The target is a tail protein from metagenomes, possibly just one domain of it.

Target sequence: MSPYSRETTKSIAAENTFSDKMKLHGKFVFRLRGTWSATVVLQRSEDEGTTWDDVDSYAANTVLVGEEIERGIYYRFGVKTGGYTSGTVAGRLSQ

Starting minibinder sequence: MNPEDVPVTPEELNDFLNELADTDPALLIRIMPEGKKGKTPEETAGEDYPRIVEELRRRKLAA

Predicted starting complex, target first:
Amino acid sequence: MSPYSRETTKSIAAENTFSDKMKLHGKFVFRLRGTWSATVVLQRSEDEGTTWDDVDSYAANTVLVGEEIERGIYYRFGVKTGGYTSGTVAGRLSQ
Amino acid sequence: MNPEDVPVTPEELNDFLNELADTDPALLIRIMPEGKKGKTPEETAGEDYPRIVEELRRRKLAA
Repeated sequence: MSPYSRETTKSIAAENTFSDKMKLHGKFVFRLRGTWSATVVLQRSEDEGTTWDDVDSYAANTVLVGEEIERGIYYRFGVKTGGYTSGTVAGRLSQ
Repeated sequence: MNPEDVPVTPEELNDFLNELADTDPALLIRIMPEGKKGKTPEETAGEDYPRIVEELRRRKLAA
């Protein structure tokens, strides 16, 4: 049983590939695992997924805690066009 | 043995953080720094090194 109420996961092995969006508020955990070379972006949307802002980018495996204080905000993660080199990124965004 | 004498490698720290992410996110949230943009867990752990490393050292001593 997962200790999280909800999550979105994605295995990424190509450019222009993103996780499903997830509406989240409060504390959340973002994790990247695997053997890979790419630029992974964490993105945030204020318009329910119509447009996305890059919050940050990552070039290596990570475990971090973030916090979203606004309601109605969506997050996703992915690899943009031009951002993929090799391997498979195992990503999870959860709360 | 004093906790400060217990060695901790970067690999052990990363494994510990991944374990907490899977099993005890409440503790992970408590010991991780808040609001650090652009920081990896390794960078973040370095700034909160005493809390994260102390907890890992306590667990190694209790094992």

All structures and outcomes here are computed predictions, and none comes from an assay.

The first variant makes two changes to the binder, N18T and K37A. N18, in helix 1, has a backbone hydrogen bond with target R31, while loop residue K37 only grazes target D56. The variant underperforms the starting design in silico, so the start remains the reference. No reliable bound pose emerges, and the effects of the two changes cannot be separated.

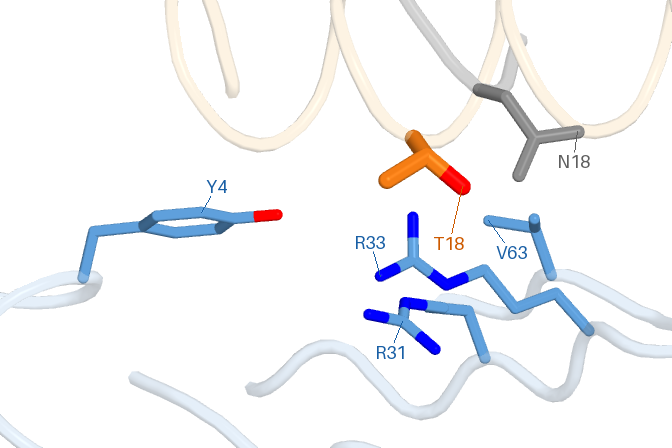
N18T near target Y4, R31, R33 and V63, with the old side chain gray, the new one orange and target residues blue. Only one of the repeated predictions is pictured each time, with dashes for its possible hydrogen bonds; the description keeps to bonds found in a majority of the models.

Next, N18Q is paired with E34P. Binder E34, in a loop, forms a salt bridge with target K27 but also lies near the like-charged target E67. In silico, this variant outperforms the start and becomes the reference. Q18 hydrogen bonds to target R31 and the backbone of target L32, and lies against target R33 and V63. P34 rests on target K27, and binder L28 gains contact with target V63. Glutamine's longer reach and the removal of a repulsion may both help.

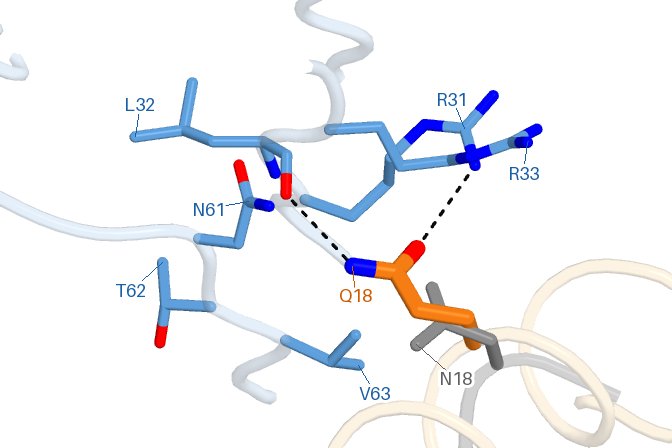
N18Q among target R31, L32, R33 and V63.

Q18W and K37G replace that well-connected glutamine and the lysine at the edge of target D56. The pair underperforms by a wide margin in silico. It has no dependable pose; tryptophan may be too bulky for the site, though glycine could also loosen the loop.

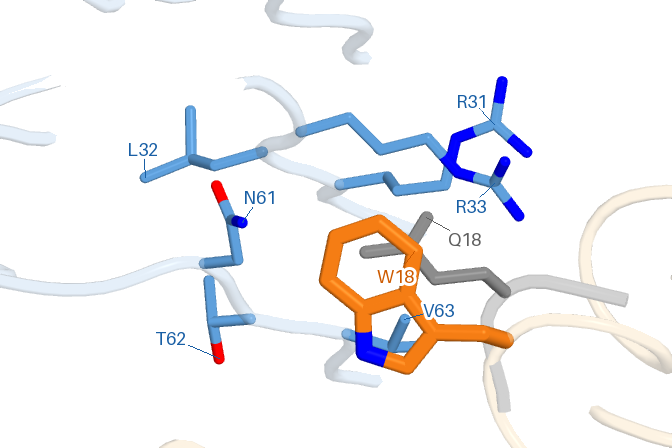
Q18W beside target R31, L32, R33 and V63.

E42K reverses a charge in helix 3, where the glutamate brushes target N61 and T62. This variant underperforms the reference in silico. K42 makes no lasting contact with the target, and so small a difference in contacts does not explain the result.

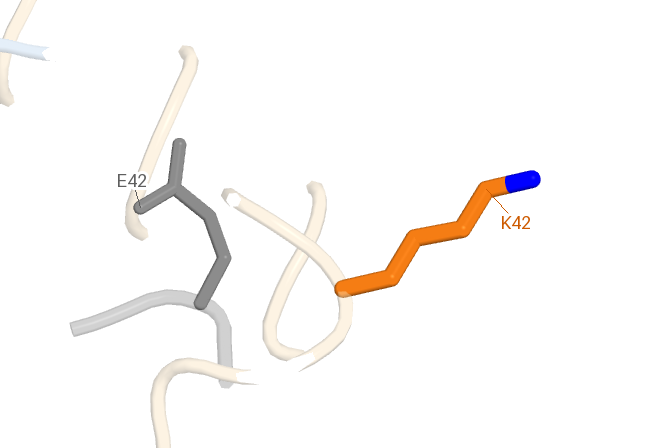
E42K, with the old binder laid onto the new pose and no target residue near enough to draw.

The binder changes P3V, I31L and R51E fall in the opening loop, helix 2 and helix 4, at residues with no steady target contact. Together they outperform the reference in silico, and all three are carried forward. The new residues also stay off the target, but binder N14 gains a hydrogen bond to the backbone of target N61. The benefit may be indirect, through the binder's own shape.

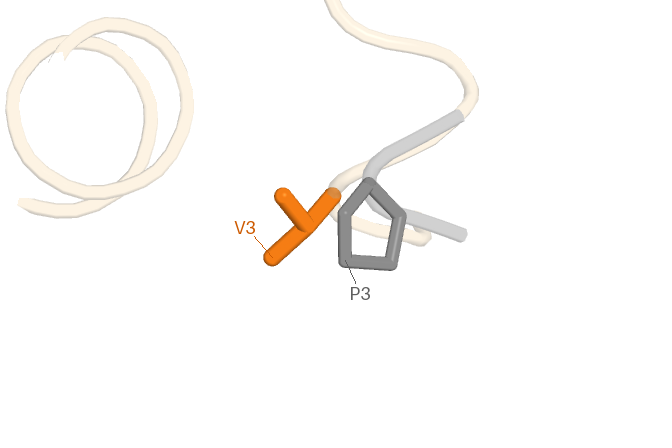
Binder P3V, with no target residue within drawing range.

Q18S, on its own, shortens the side chain that reaches the backbone of target L32 and covers target R33 and V63. In silico, serine underperforms glutamine. S18 hydrogen bonds to target R31 and R33, but the bond to L32 and the packing are gone. Being polar is apparently not enough here, and length seems to matter too.

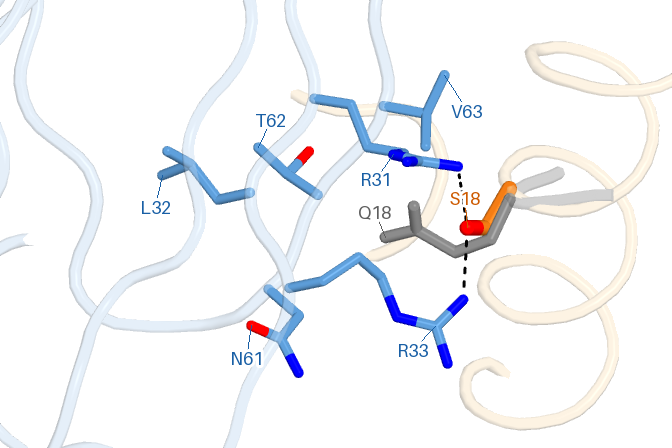
Q18S next to target R31, L32, R33 and V63.

E54Y alters a helix 4 residue that has no persistent contact with the target. The variant outperforms the reference in silico and takes its place. Y54 stays clear of the target as well, so the contacts offer no explanation.

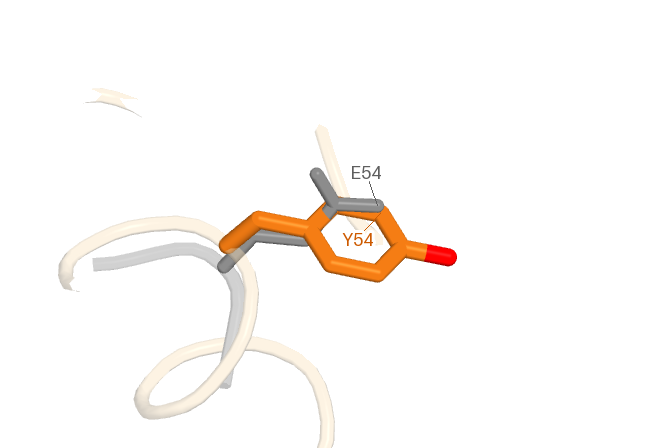
E54Y, with no target residue close enough to show.

A21E and L28I come together. A21, in helix 1, has backbone hydrogen bonds with target Y4 and R92, and L28, in helix 2, sits on target V29, V63 and V65. The result is a large underperformance in silico, with no trustworthy pose. Glutamate might crowd a close backbone approach, or isoleucine's branching might fit the valines poorly.

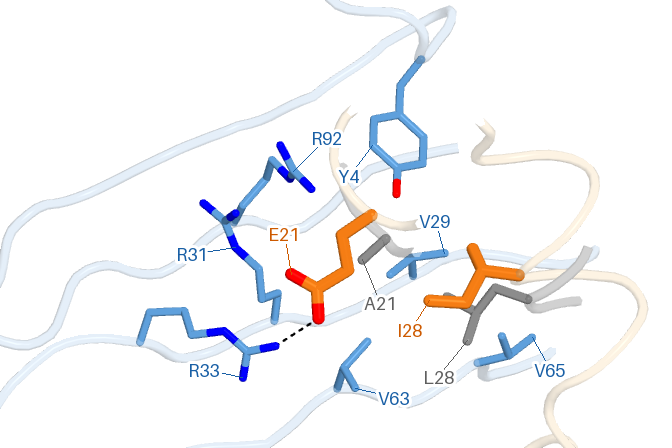
A21E and L28I with target Y4, V29, V63, V65 and R92.

T40A removes a loop threonine that leans on target Y58, while I52L changes a helix 4 residue away from the interface. This pair outperforms the reference in silico, and both changes are kept. Neither new residue holds a target contact. Binder M32 moves from target V65 to V63, and target R31 loses its hydrogen bond with binder Q18 and its salt bridge with binder D22. The interface may simply seat better this way, though the contacts do not show why.

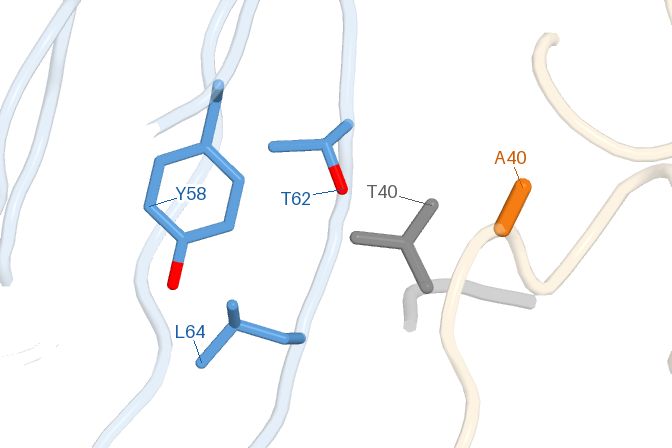
T40A near target Y58, T62 and L64.

The next variant combines A21M, L28T and M32L. Binder A21 meets target Y4 and R92, binder L28 covers the three target valines, and binder M32 lies on target V63 and L64. It heavily underperforms in silico, and no credible pose is found. Extra bulk at 21, a small polar group at 28 and branching at 32 are all possible causes.

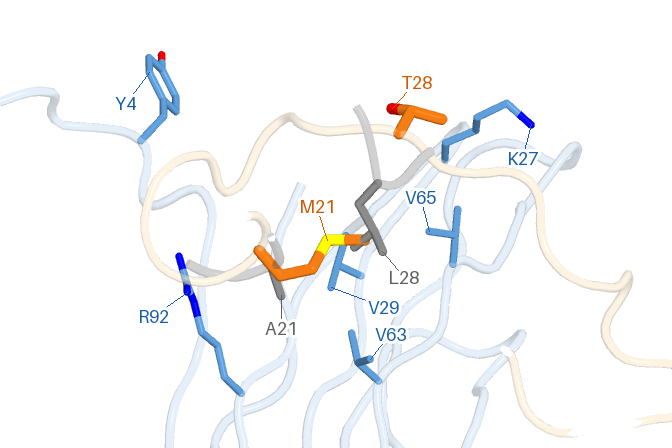
A21M and L28T among target Y4, V29, V63, V65 and R92.

P25R replaces the helix 2 proline that nestles against target P3 and Y4. In silico, this single change greatly underperforms the reference. R25 lies on target V29 and hydrogen bonds to target S94 and the backbone of target Q95, and the pose shifts. Binder Q18 and D22 regain target R31, but binder A21 loses its bond to target Y4, and binder L28 and I29 leave target V65. The new polar contacts seem a poor trade for the snug fit that proline allows.

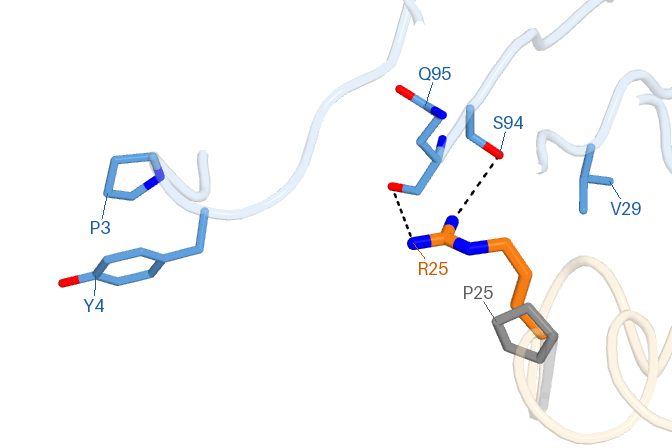
P25R with target P3, Y4, V29, S94 and Q95.

Q18E swaps an amide for an acid of nearly the same shape, where glutamine bonds to the backbone of target L32 and touches target R33 and V63. The variant underperforms sharply in silico. E18 forms a salt bridge with target R33, but the L32 bond is lost, and both it and binder M32 are now off target V63. Glutamine's amide can donate a hydrogen bond to a backbone carbonyl and a carboxylate cannot, which is the likely difference.

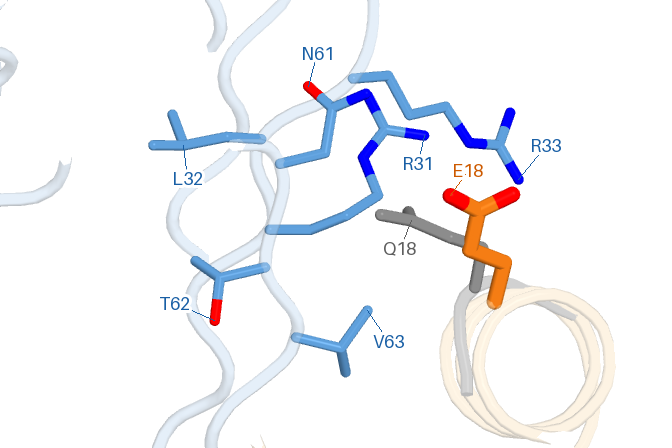
Q18E alongside target R31, L32, R33 and V63.

K37H, K39L and A40T change three binder loop residues that now have no steady target contact, with A40T restoring the original threonine. The trio underperforms in silico. H37 just reaches target D56, L39 skims target T62 and V63, and T40 skims target A60, N61 and T62. Binder Q18 and D22 again engage target R31. These additions do not account for the decline.

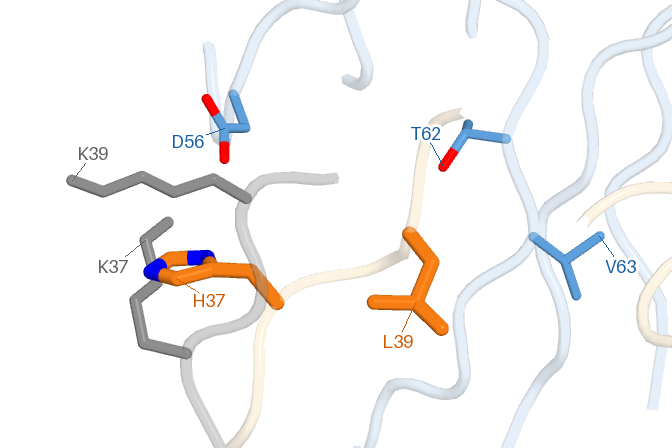
K37H and K39L near target D56, T62 and V63, with the old binder laid onto the new pose.

N14S, T23G and P25E follow. In helix 1, N14 lightly touches target N61 and T62, and T23 grazes target P3; binder P25 rests on target P3 and Y4. In silico, the variant underperforms badly and yields no reliable pose. Losing the proline is a plausible cause, given P25R, although glycine may also weaken the helix.

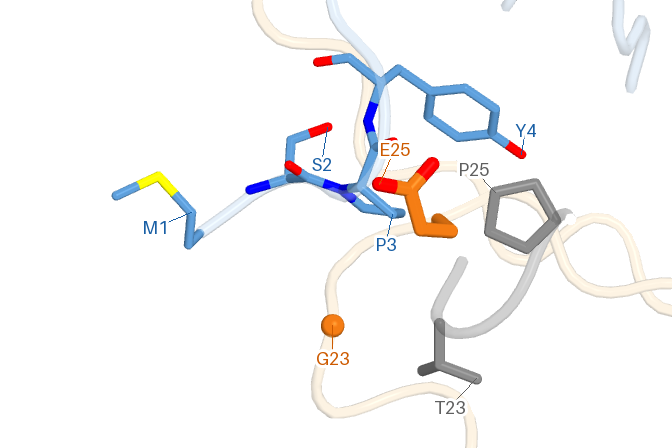
P25E and T23G near target M1, S2, P3 and Y4, with the variant laid onto the earlier design's pose.

L17M, A21Y and D22Y all lie in helix 1. L17 contacts target V63, A21 bonds through its backbone to target Y4 and R92, and D22 forms salt bridges with target R33 and R92. This combination underperforms the reference by far in silico, and its placement on the target is uncertain. The tyrosines probably crowd a tight approach, and D22Y removes the charge that pairs with the arginines.

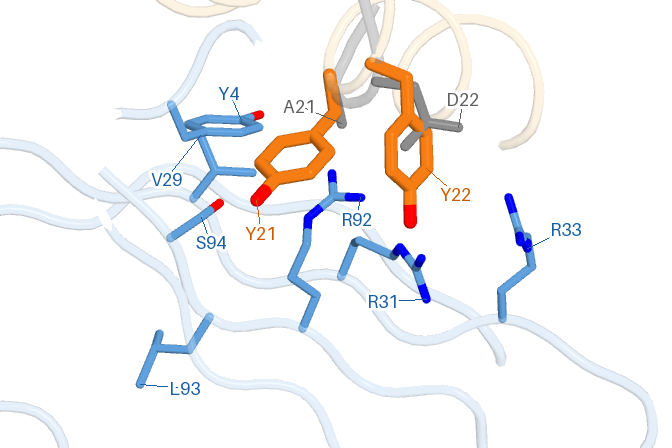
A21Y and D22Y near target Y4, R31, R33 and R92, with the variant laid onto the earlier design's pose.

Q18R and M32E introduce charges in place of the glutamine at target L32, R33 and V63 and the methionine on target V63 and L64. A large underperformance follows in silico, without a convincing pose. Arginine would sit beside the target's own arginines and glutamate against nonpolar side chains, so either could be responsible.

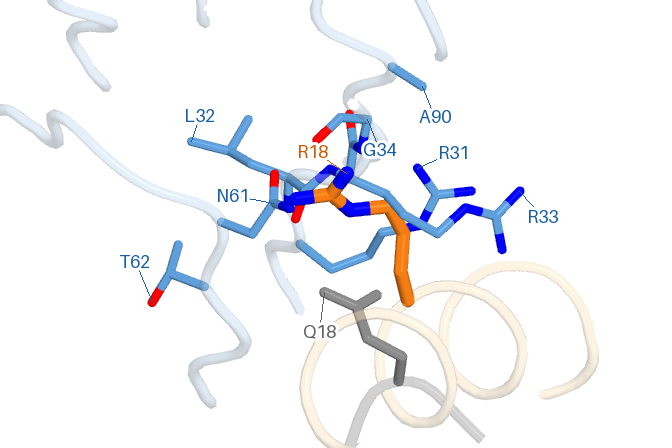
Q18R near target R31, L32 and R33, with the variant laid onto the earlier design's pose.

K37H returns, now with D48N in helix 3; neither original residue has a lasting target contact. The variant underperforms in silico. The replacements stay off the target too, but binder M32 loses target V63 and L64 while binder Q18 and D22 recover target R31. This suggests that the methionine's packing is worth more than those polar links.

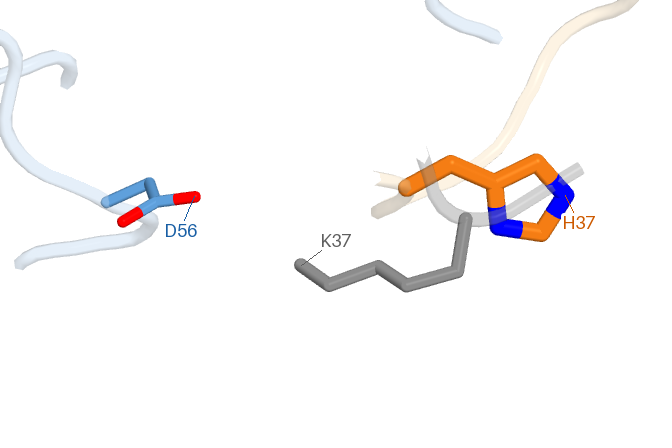
K37H beside target D56.

Q18D and P34N replace the glutamine at target L32, R33 and V63 and the loop proline, which by now lies across target K27, V65, G66 and E67. In silico, the pair severely underperforms the reference. D18 forms salt bridges with target R31 and R33, N34 has no steady contact, and the pose moves. Binder L28 loses target V63, and binder M32 loses target V63 and L64. As with Q18E, added salt bridges appear not to make up for lost packing.

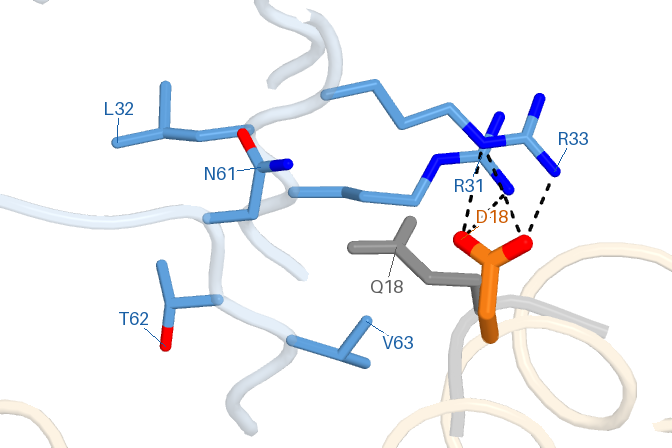
Q18D among target R31, L32, R33 and V63.

L28A, made alone, trims the leucine on target V29, V63 and V65 to a methyl group. It underperforms drastically in silico, leaving no dependable pose. Alanine is probably too short to cover the valines, which marks this leucine as a likely anchor.

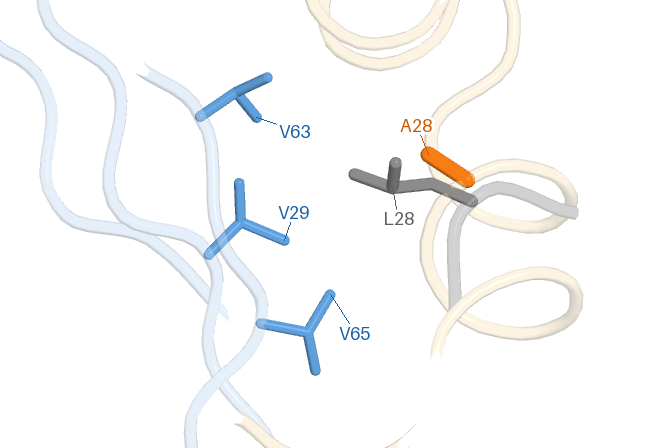
L28A facing target V29, V63 and V65.

The best design overall is the reference established by T40A and I52L. It carries the binder changes P3V, N18Q, I31L, E34P, T40A, R51E, I52L and E54Y, has a confidently predicted interface, and far outperforms the start in silico.

Final sequence: MNVEDVPVTPEELNDFLQELADTDPALLIRLMPPGKKGKAPEETAGEDYPELVYELRRRKLAA

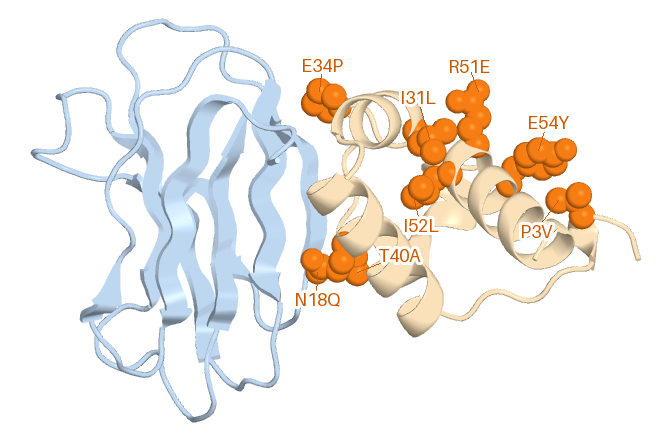
The whole final complex, with the target pale blue, the binder pale orange and side chains that differ from the start as orange spheres.

The predictions favor a binder that covers the target's exposed strand residues V29, V63, L64 and V65 with nonpolar side chains. Leucine at binder position 28 is central, flanked by L17, I29 and M32. They also favor proline at 25 against target P3 and Y4, and glutamine at 18, which is long enough to pack and can donate a hydrogen bond to the target backbone.

A small alanine at binder position 21, aspartate at 22 facing target R33 and R92, and proline at 34 over target K27 and V65 to E67 complete the favored interface. The evidence for these is less direct, since they are only changed alongside other residues. Changes away from the interface can help or hurt, often for reasons the contacts do not reveal.

The predictions argue against shrinking binder L28, putting charge at 18 or 25, and adding bulk at 21. Above all, they disfavor giving up close packing for extra salt bridges or hydrogen bonds to the target's arginines.